User: The target is a NIF system FeS cluster assembly NifU N-terminal domain-containing protein from Halobacteriovoraceae, possibly just one domain of it.

Target sequence: MNDDDQGEQVKEAVVDKIQEIFEKAKVDLAKIECPEHGSALLKFEFDRGAGRFKIETCCDGGEKLVNDAIALL

Starting nanobody, numbered sequentially: QVQLQESGGGLVQAGGSLRLSCAVSGSISFIYITGWYRQAPGKQREFVASIKRTGGTDYRDSVKGRFTISRDNAKNTVYLQMNSLKPEDTAVYYCNALVVISGGSIELGPYWGQGTQVTVSS

A model of the two together, with the target as the first chain:
Amino acid sequence: MNDDDQGEQVKEAVVDKIQEIFEKAKVDLAKIECPEHGSALLKFEFDRGAGRFKIETCCDGGEKLVNDAIALL
Amino acid sequence: QVQLQESGGGLVQAGGSLRLSCAVSGSISFIYITGWYRQAPGKQREFVASIKRTGGTDYRDSVKGRFTISRDNAKNTVYLQMNSLKPEDTAVYYCNALVVISGGSIELGPYWGQGTQVTVSS
Repeated sequence: MNDDDQGEQVKEAVVDKIQEIFEKAKVDLAKIECPEHGSALLKFEFDRGAGRFKIETCCDGGEKLVNDAIALL
Repeated sequence: QVQLQESGGGLVQAGGSLRLSCAVSGSISFIYITGWYRQAPGKQREFVASIKRTGGTDYRDSVKGRFTISRDNAKNTVYLQMNSLKPEDTAVYYCNALVVISGGSIELGPYWGQGTQVTVSS
């Protein structure tokens, strides 16, 4: 429903925080290498409309490396 | 499915205290940041406080010194201790968490609770 039209500024602020996290992560995560595939990071997308970012990695090992790095930010 | 459940709201006299809880359930990797927001009748929803996974906190100026956000990592629960409550703090308080989910890909996104009413009578 439209009850949350007045919450639009809060939603924008939350999305701005997510974008800030995304930009920091992009720099730090680009350095991670998988022993089998080179760069662990394959795709790094931010969907501002959904307020979500998504990372695709080369393999399960790469995913673990990237996930561990995100946990330290 | 990730769900946030607020609790601890209620009716309290001015000068009193309440402790809000926000529990996160579902299959998640971890919570990156949890925040509290509030919406008073006829007003826009506003930021109250937040806590990062690393422990860093932030507060709206009008609540600094009165409200304290904290976290119990073992329970995936974040608390908002509200002291010296004023009628102006009357609002529905919403929990928001930035949650990381892994499994084939890694996603970070926001989840919101349903809100808990806090009413401070003069």

Reply: All structures and binding outcomes here are computed predictions, not measurements.

User: What's the likely effect of S102Q on the starting nanobody?

Reply: Likely a large loss in binding. In the binder's CDR3, S102 hydrogen-bonds to N67 on a target helix. Glutamine finds no stable contact, and the backbones of the binder's G104 and S105 lose their hydrogen bonds to target E63. The longer side chain may keep this stretch from sitting close to the helix. The starting sequence remains the working design.

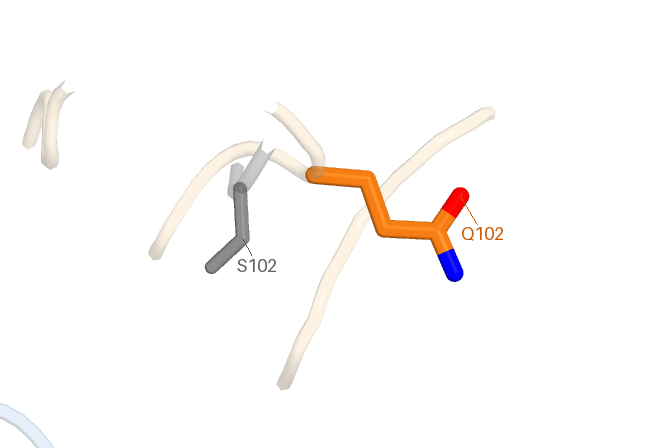
S102Q with the earlier binder overlaid on the new pose, old side chain gray and new orange; target residues, blue in these close-ups, are too distant to appear. Each close-up shows one of several predicted models, with close polar atoms joined by dashes; the text follows the consensus of the predictions, so the two can differ.

User: Does R53N/I106V reduce the binder's affinity for the target?

Reply: No, predicted affinity increases. In CDR2, N53 keeps arginine's hydrogen bond to the backbone of target A71 but gives up the packing there. In CDR3, V106 does everything isoleucine does, pairing backbones with target strand residue I55 and nestling against helix residues E63, V66, N67 and I70. Binder S102 gains contact with target E63, while binder Y37 loses target V14. Smaller side chains may allow a snugger fit, though this comparison can't apportion the credit. Both mutations enter the working design.

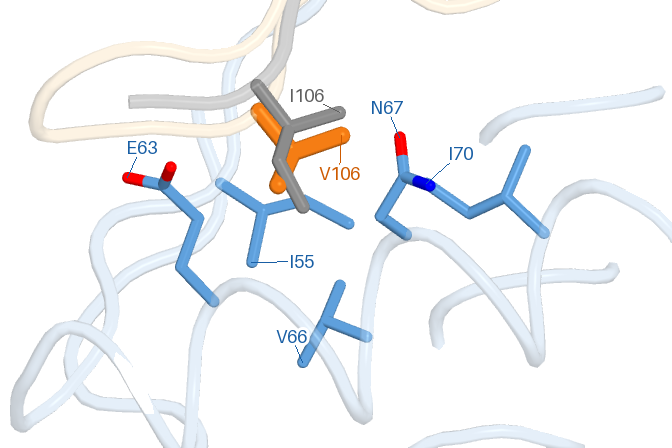
I106V with target I55, E63, V66, N67 and I70.

User: Would G104D/G109N be a step backward for this binder?

Reply: Yes, predicted binding worsens sharply, and no reliable binding pose emerges. In the working design's CDR3, the G104 backbone hydrogen-bonds to target E63, and G109 only grazes target G51 and R52. Aspartate could repel E63, and losing either glycine could restrict the loop's shape. Neither mutation is kept.

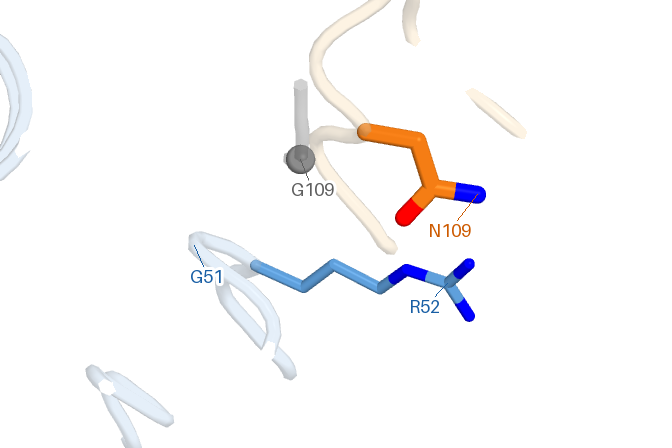
G109N with target G51 and R52.

User: Does the L98F/E107L variant weaken or strengthen the association with the target?

Reply: It's predicted to weaken it greatly, leaving the pose uncertain. In CDR3, L98 rests against target helix residue I18, while E107 lightly brushes the strand from target R52 to K54. Phenylalanine may be too bulky, or leucine may suit those positively charged neighbours less than glutamate does. The pair is dropped.

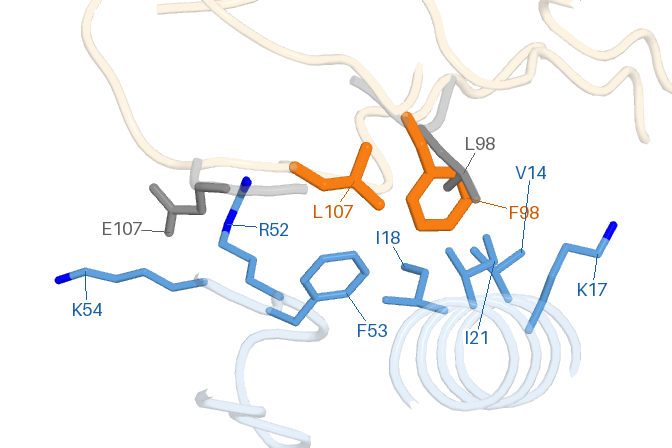
L98F/E107L overlaid on the earlier design's pose, with target residues including I18, R52, F53 and K54.

User: What's the verdict on Y32F/Y111M?

Reply: Unfavourable, with much weaker predicted binding and no dependable pose. Y32 in CDR1 lies against target I21 and L73 and hydrogen-bonds to the L73 backbone. Y111 in CDR3 both leans on and hydrogen-bonds to target R52. Each replacement removes a hydroxyl, and methionine also removes a ring that suits arginine's flat tip, so either could be responsible. Both tyrosines stay.

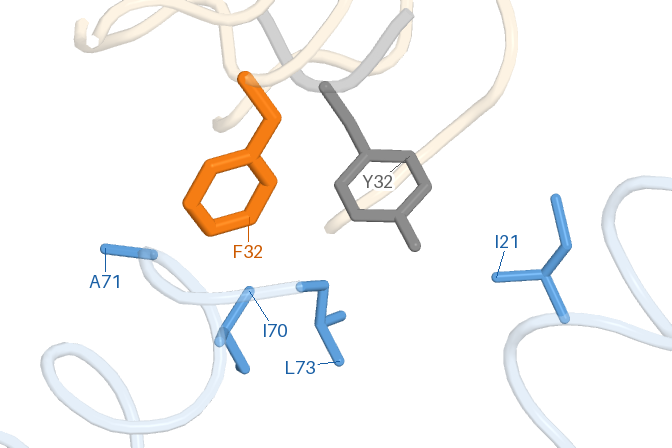
Y32F with target I21, I70, A71 and L73.

User: Can you tell me whether binding gets worse or better with N96A?

Reply: Much worse, most likely, and the model can't place the binder with confidence. N96, at the base of CDR3, touches target helix residue V14. Alanine may be too short to reach it, or asparagine may help support the loop, but that one contact doesn't explain so large a drop. N96 stays.

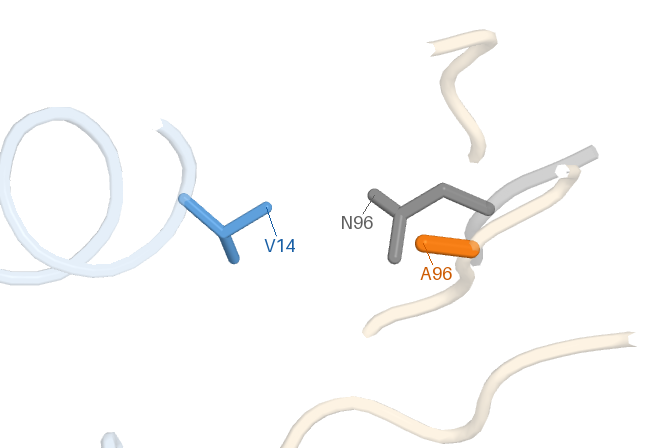
N96A with target V14.

User: What's the likely effect of P110W?

Reply: Likely a large loss in binding, with no convincing pose. The binder's P110, late in CDR3, tucks between target I18 on the helix and G51 and R52 on the strand. Tryptophan probably overfills that space, and it also removes proline's restraint on the backbone. The working design keeps proline.

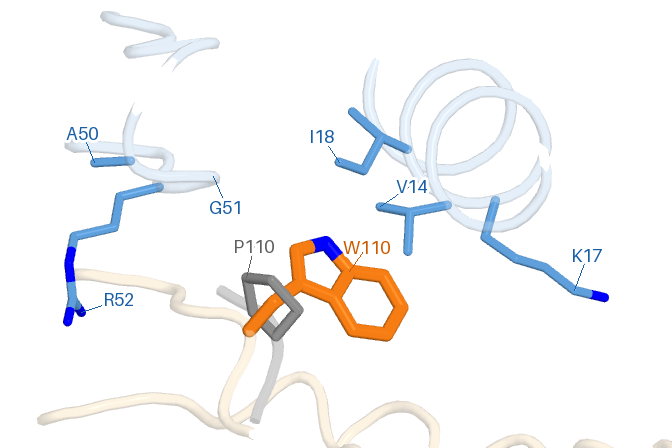
P110W with target residues including I18, G51 and R52.

User: Does L108I/G109I reduce the binder's affinity?

Reply: Yes, predicted affinity decreases. In CDR3, I108 preserves the backbone pairing with target F53, but trades leucine's packing against target I18 and F53 for F22. I109 now leans on target R52, which glycine hardly reaches.

Elsewhere the binder gains some hydrophobic contacts, but its S29 and Y32 lose hydrogen bonds to target N67 and L73. Two adjacent residues that branch near the backbone may shift how the binder sits. Neither is carried forward.

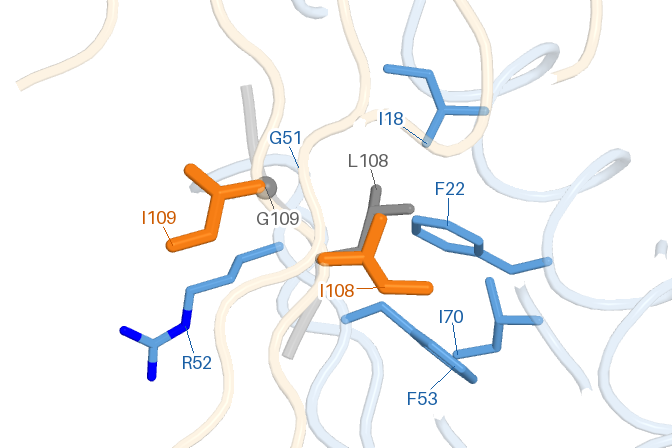
L108I/G109I with target residues including I18, F22, R52 and F53.

User: Would F30R/E107T be a step backward?

Reply: Yes, a big one in the predictions, which settle on no clear pose. F30 in CDR1 covers target N67, I70 and A71, a largely nonpolar helix patch that plausibly suits a ring better than a charge. Threonine also removes the binder's negative charge near target R52 and K54. The two effects can't be separated, and both mutations are dropped.

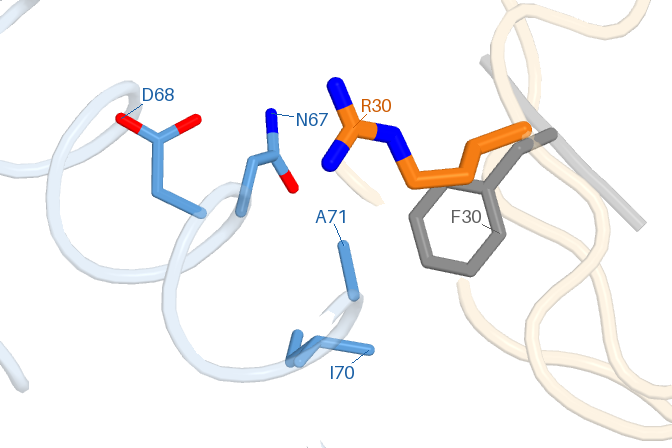
F30R with target N67, D68, I70 and A71.

User: Does V100I/S105T weaken or strengthen the association?

Reply: It's expected to weaken it greatly, and the pose becomes unreliable. In CDR3, V100 only skims target N67 and I70, while S105 lies against target K54 and hydrogen-bonds through its backbone to target E63. Each mutation adds just one carbon. The loop may have little room to spare, but the contacts give no clear explanation. The working design is unchanged.

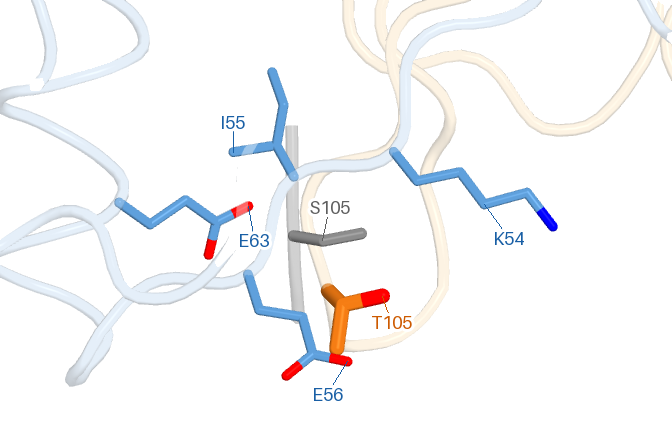
S105T with target K54, I55, E56 and E63.

User: What's the verdict on S29R/Y32H?

Reply: Strongly unfavourable for predicted binding, with no trustworthy pose. Both positions are in CDR1, where S29 hydrogen-bonds to target N67 and Y32 bridges target I21 and L73. Arginine may be too long to reproduce serine's bond, while histidine offers less hydrophobic surface and reach than tyrosine. Either could matter, and neither is kept.

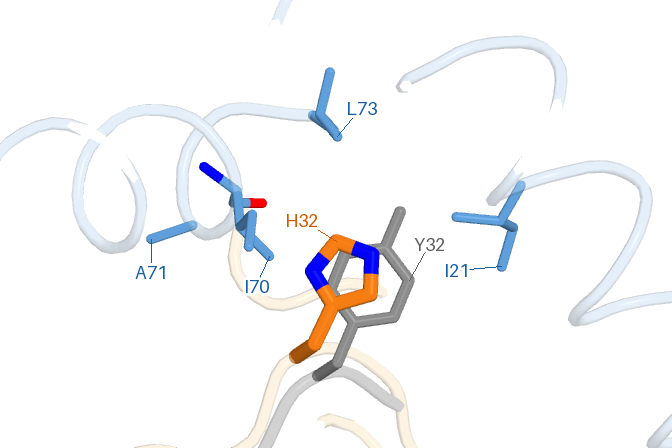
Y32H with target I21, I70, A71 and L73.

User: Does binding get worse or better with V106I?

Reply: Worse, most likely. This restores the original isoleucine while keeping the binder's N53, so it isolates position 106. Both side chains touch target E63, V66, N67 and I70, with the same backbone pairing to I55.

The differences lie elsewhere. Binder Y37 and L108 gain target V14 and F22, but binder Y32 loses target I21, N96 loses V14, and G42 loses a hydrogen bond to Q6. The extra carbon may nudge the binder out of position. Valine stays.

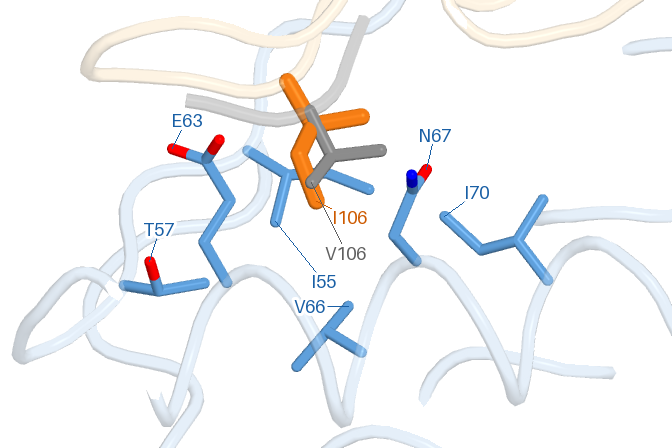
V106I with target residues including I55, E63, V66, N67 and I70.

User: What's the likely effect of L108M?

Reply: Likely a gain in binding. This CDR3 position keeps both its backbone pairing and its packing with target F53, while methionine contacts target I21 in place of I18. Its flexible, unbranched chain may fit better between helix and strand. The binder's hydrogen bond to target Q6 passes from framework G42 to R45, and binder P110 loses contact with target R52. M108 joins the working design.

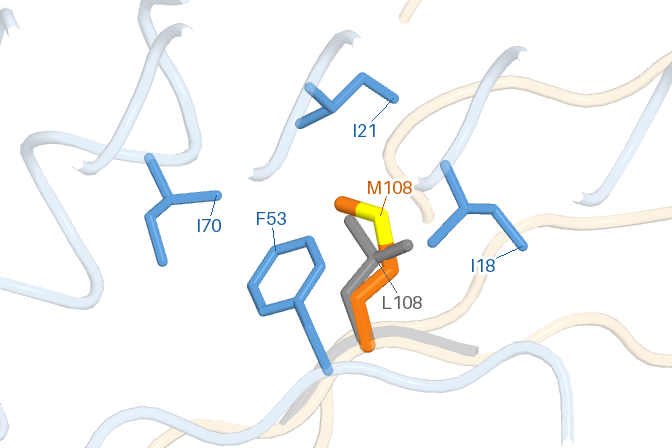
L108M with target I18, I21, F53 and I70.

User: Does L98R/V100L reduce the binder's affinity?

Reply: Yes, predicted affinity falls steeply, and no clear pose remains. Arginine brings a charge to the CDR3 position where L98 meets hydrophobic target I18, a plausible mismatch. Leucine also enlarges binder V100, which just brushes target N67 and I70, so arginine can't take all the blame. Both are dropped.

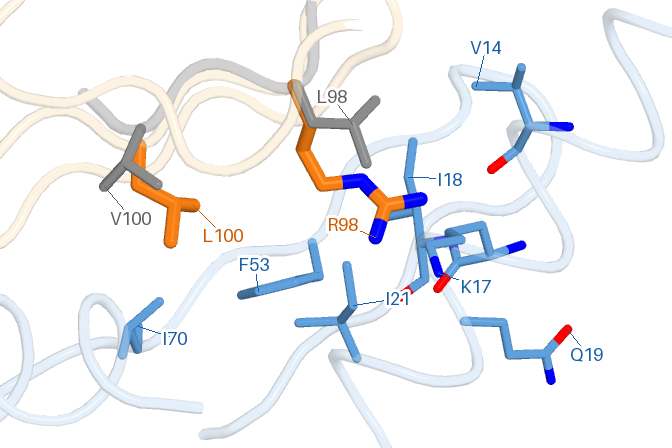
L98R/V100L overlaid on the earlier design's pose, with target residues including I18, I21, F53 and I70.

User: Would S102Y be a step backward?

Reply: Yes, predicted binding is far worse, with the binder's placement uncertain. In the working design, S102 sits against target E63 and hydrogen-bonds to N67. Tyrosine also has a hydroxyl, but holds it much farther from the backbone. Together with S102Q, this suggests the position needs a short side chain. Serine stays.

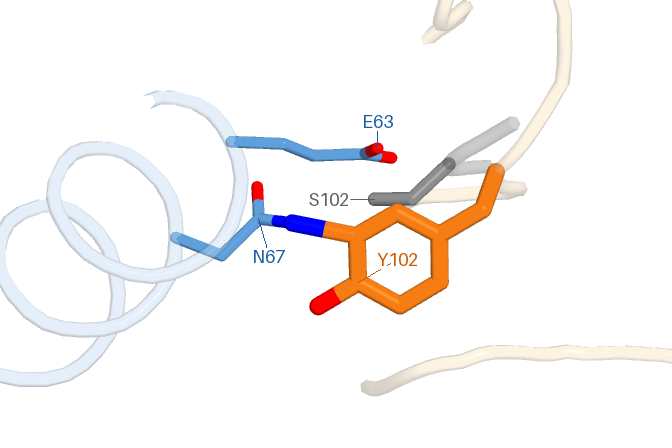
S102Y with target E63 and N67.

User: Does Y32L/M108S weaken or strengthen the association?

Reply: It's predicted to weaken it greatly, without a credible pose. Leucine can't reproduce binder Y32's side-chain hydrogen bond to the target L73 backbone, and serine probably leaves a gap where binder M108 meets target I21 and F53. Both original residues touch I21, so the pair may uncover that patch from two sides. Neither is adopted.

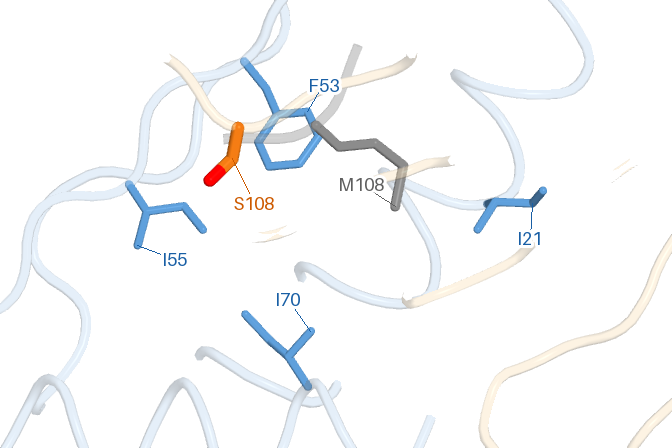
M108S with target I21, F53, I55 and I70.

User: What's the verdict on G104K?

Reply: Unfavourable, with weaker predicted binding. Lysine might seem a natural partner for target E63, yet it only grazes target T57, and the backbone bonds from binder positions 103 and 104 to E63 disappear. Binder S102 gains a bond to E63, and S105 and E107 gain packing along the target strand. However, the binder's E107 salt bridge to target R52 and R45 bond to target Q6 are lost. Glycine probably permits a turn that presents the backbone to E63, and it stays.

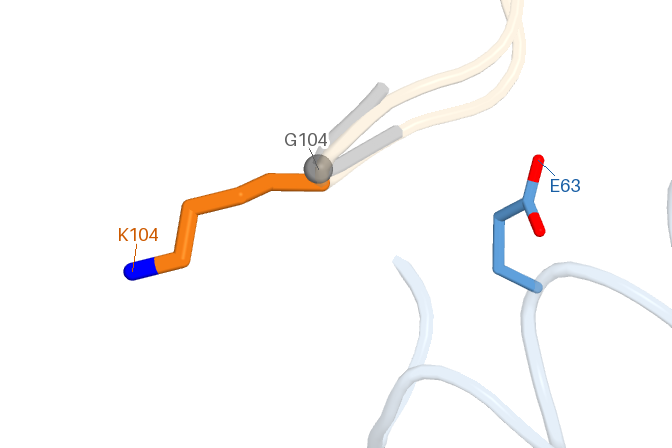
G104K with target E63.

User: Does binding get worse or better with L98F/S105Q?

Reply: Much worse, most likely, although both CDR3 residues find new partners. F98 reaches target F22 and F53 as well as I18. Q105 leaves target K54 to touch and hydrogen-bond with E56. Meanwhile binder S29 loses its bond to target N67, Y32 its packing on I21, and R45 its bond to Q6. The larger side chains may gain local contacts by displacing the rest of the binder. Neither is isolated here, and neither is kept.

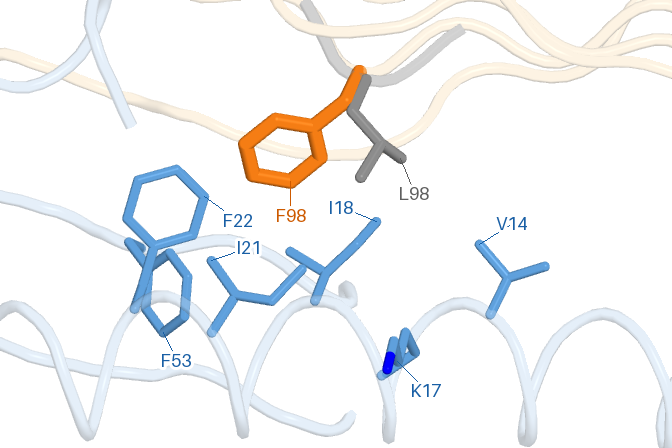
L98F with target residues including I18, F22 and F53.

User: Which design is best overall, and what does this target want from a binder?

Reply: The best carries R53N/I106V/L108M. It is predicted to bind far better than the start, with a confidently modelled interface.

Final sequence: QVQLQESGGGLVQAGGSLRLSCAVSGSISFIYITGWYRQAPGKQREFVASIKNTGGTDYRDSVKGRFTISRDNAKNTVYLQMNSLKPEDTAVYYCNALVVISGGSVEMGPYWGQGTQVTVSS

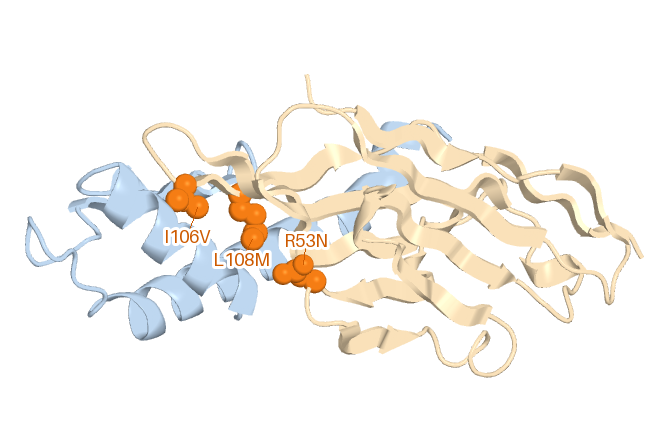
The final complex, with the target pale blue, the binder pale orange and side chains that differ from the start as orange spheres.

The predictions favor a CDR3 that runs along the target's strand, with binder positions 106 and 108 pairing backbones with target I55 and F53. Position 106 prefers compact valine to isoleucine, and 108 prefers flexible methionine to leucine. Small S102, G103 and G104 hold the loop against target E63 and N67. Binder N96, L98 and P110 cover target V14 and I18, while E107 and Y111 engage target R52.

Around that core, the favored design uses S29 to bond with target N67, and aromatic F30 and Y32 to cover target I70, A71, I21 and L73. Binder K52 and N53 bond to the target backbone at L73 and A71, and framework Y37, R45 and W112 meet the helix from target Q6 to V14.

The predictions argue against enlarging binder positions 102, 104 or 110, or trimming N96 to alanine. Changes to Y32, L98 and E107 also fare badly, though only ever alongside another mutation. Above all, they favor a close fit over extra contacts that cost the surrounding hydrogen bonds.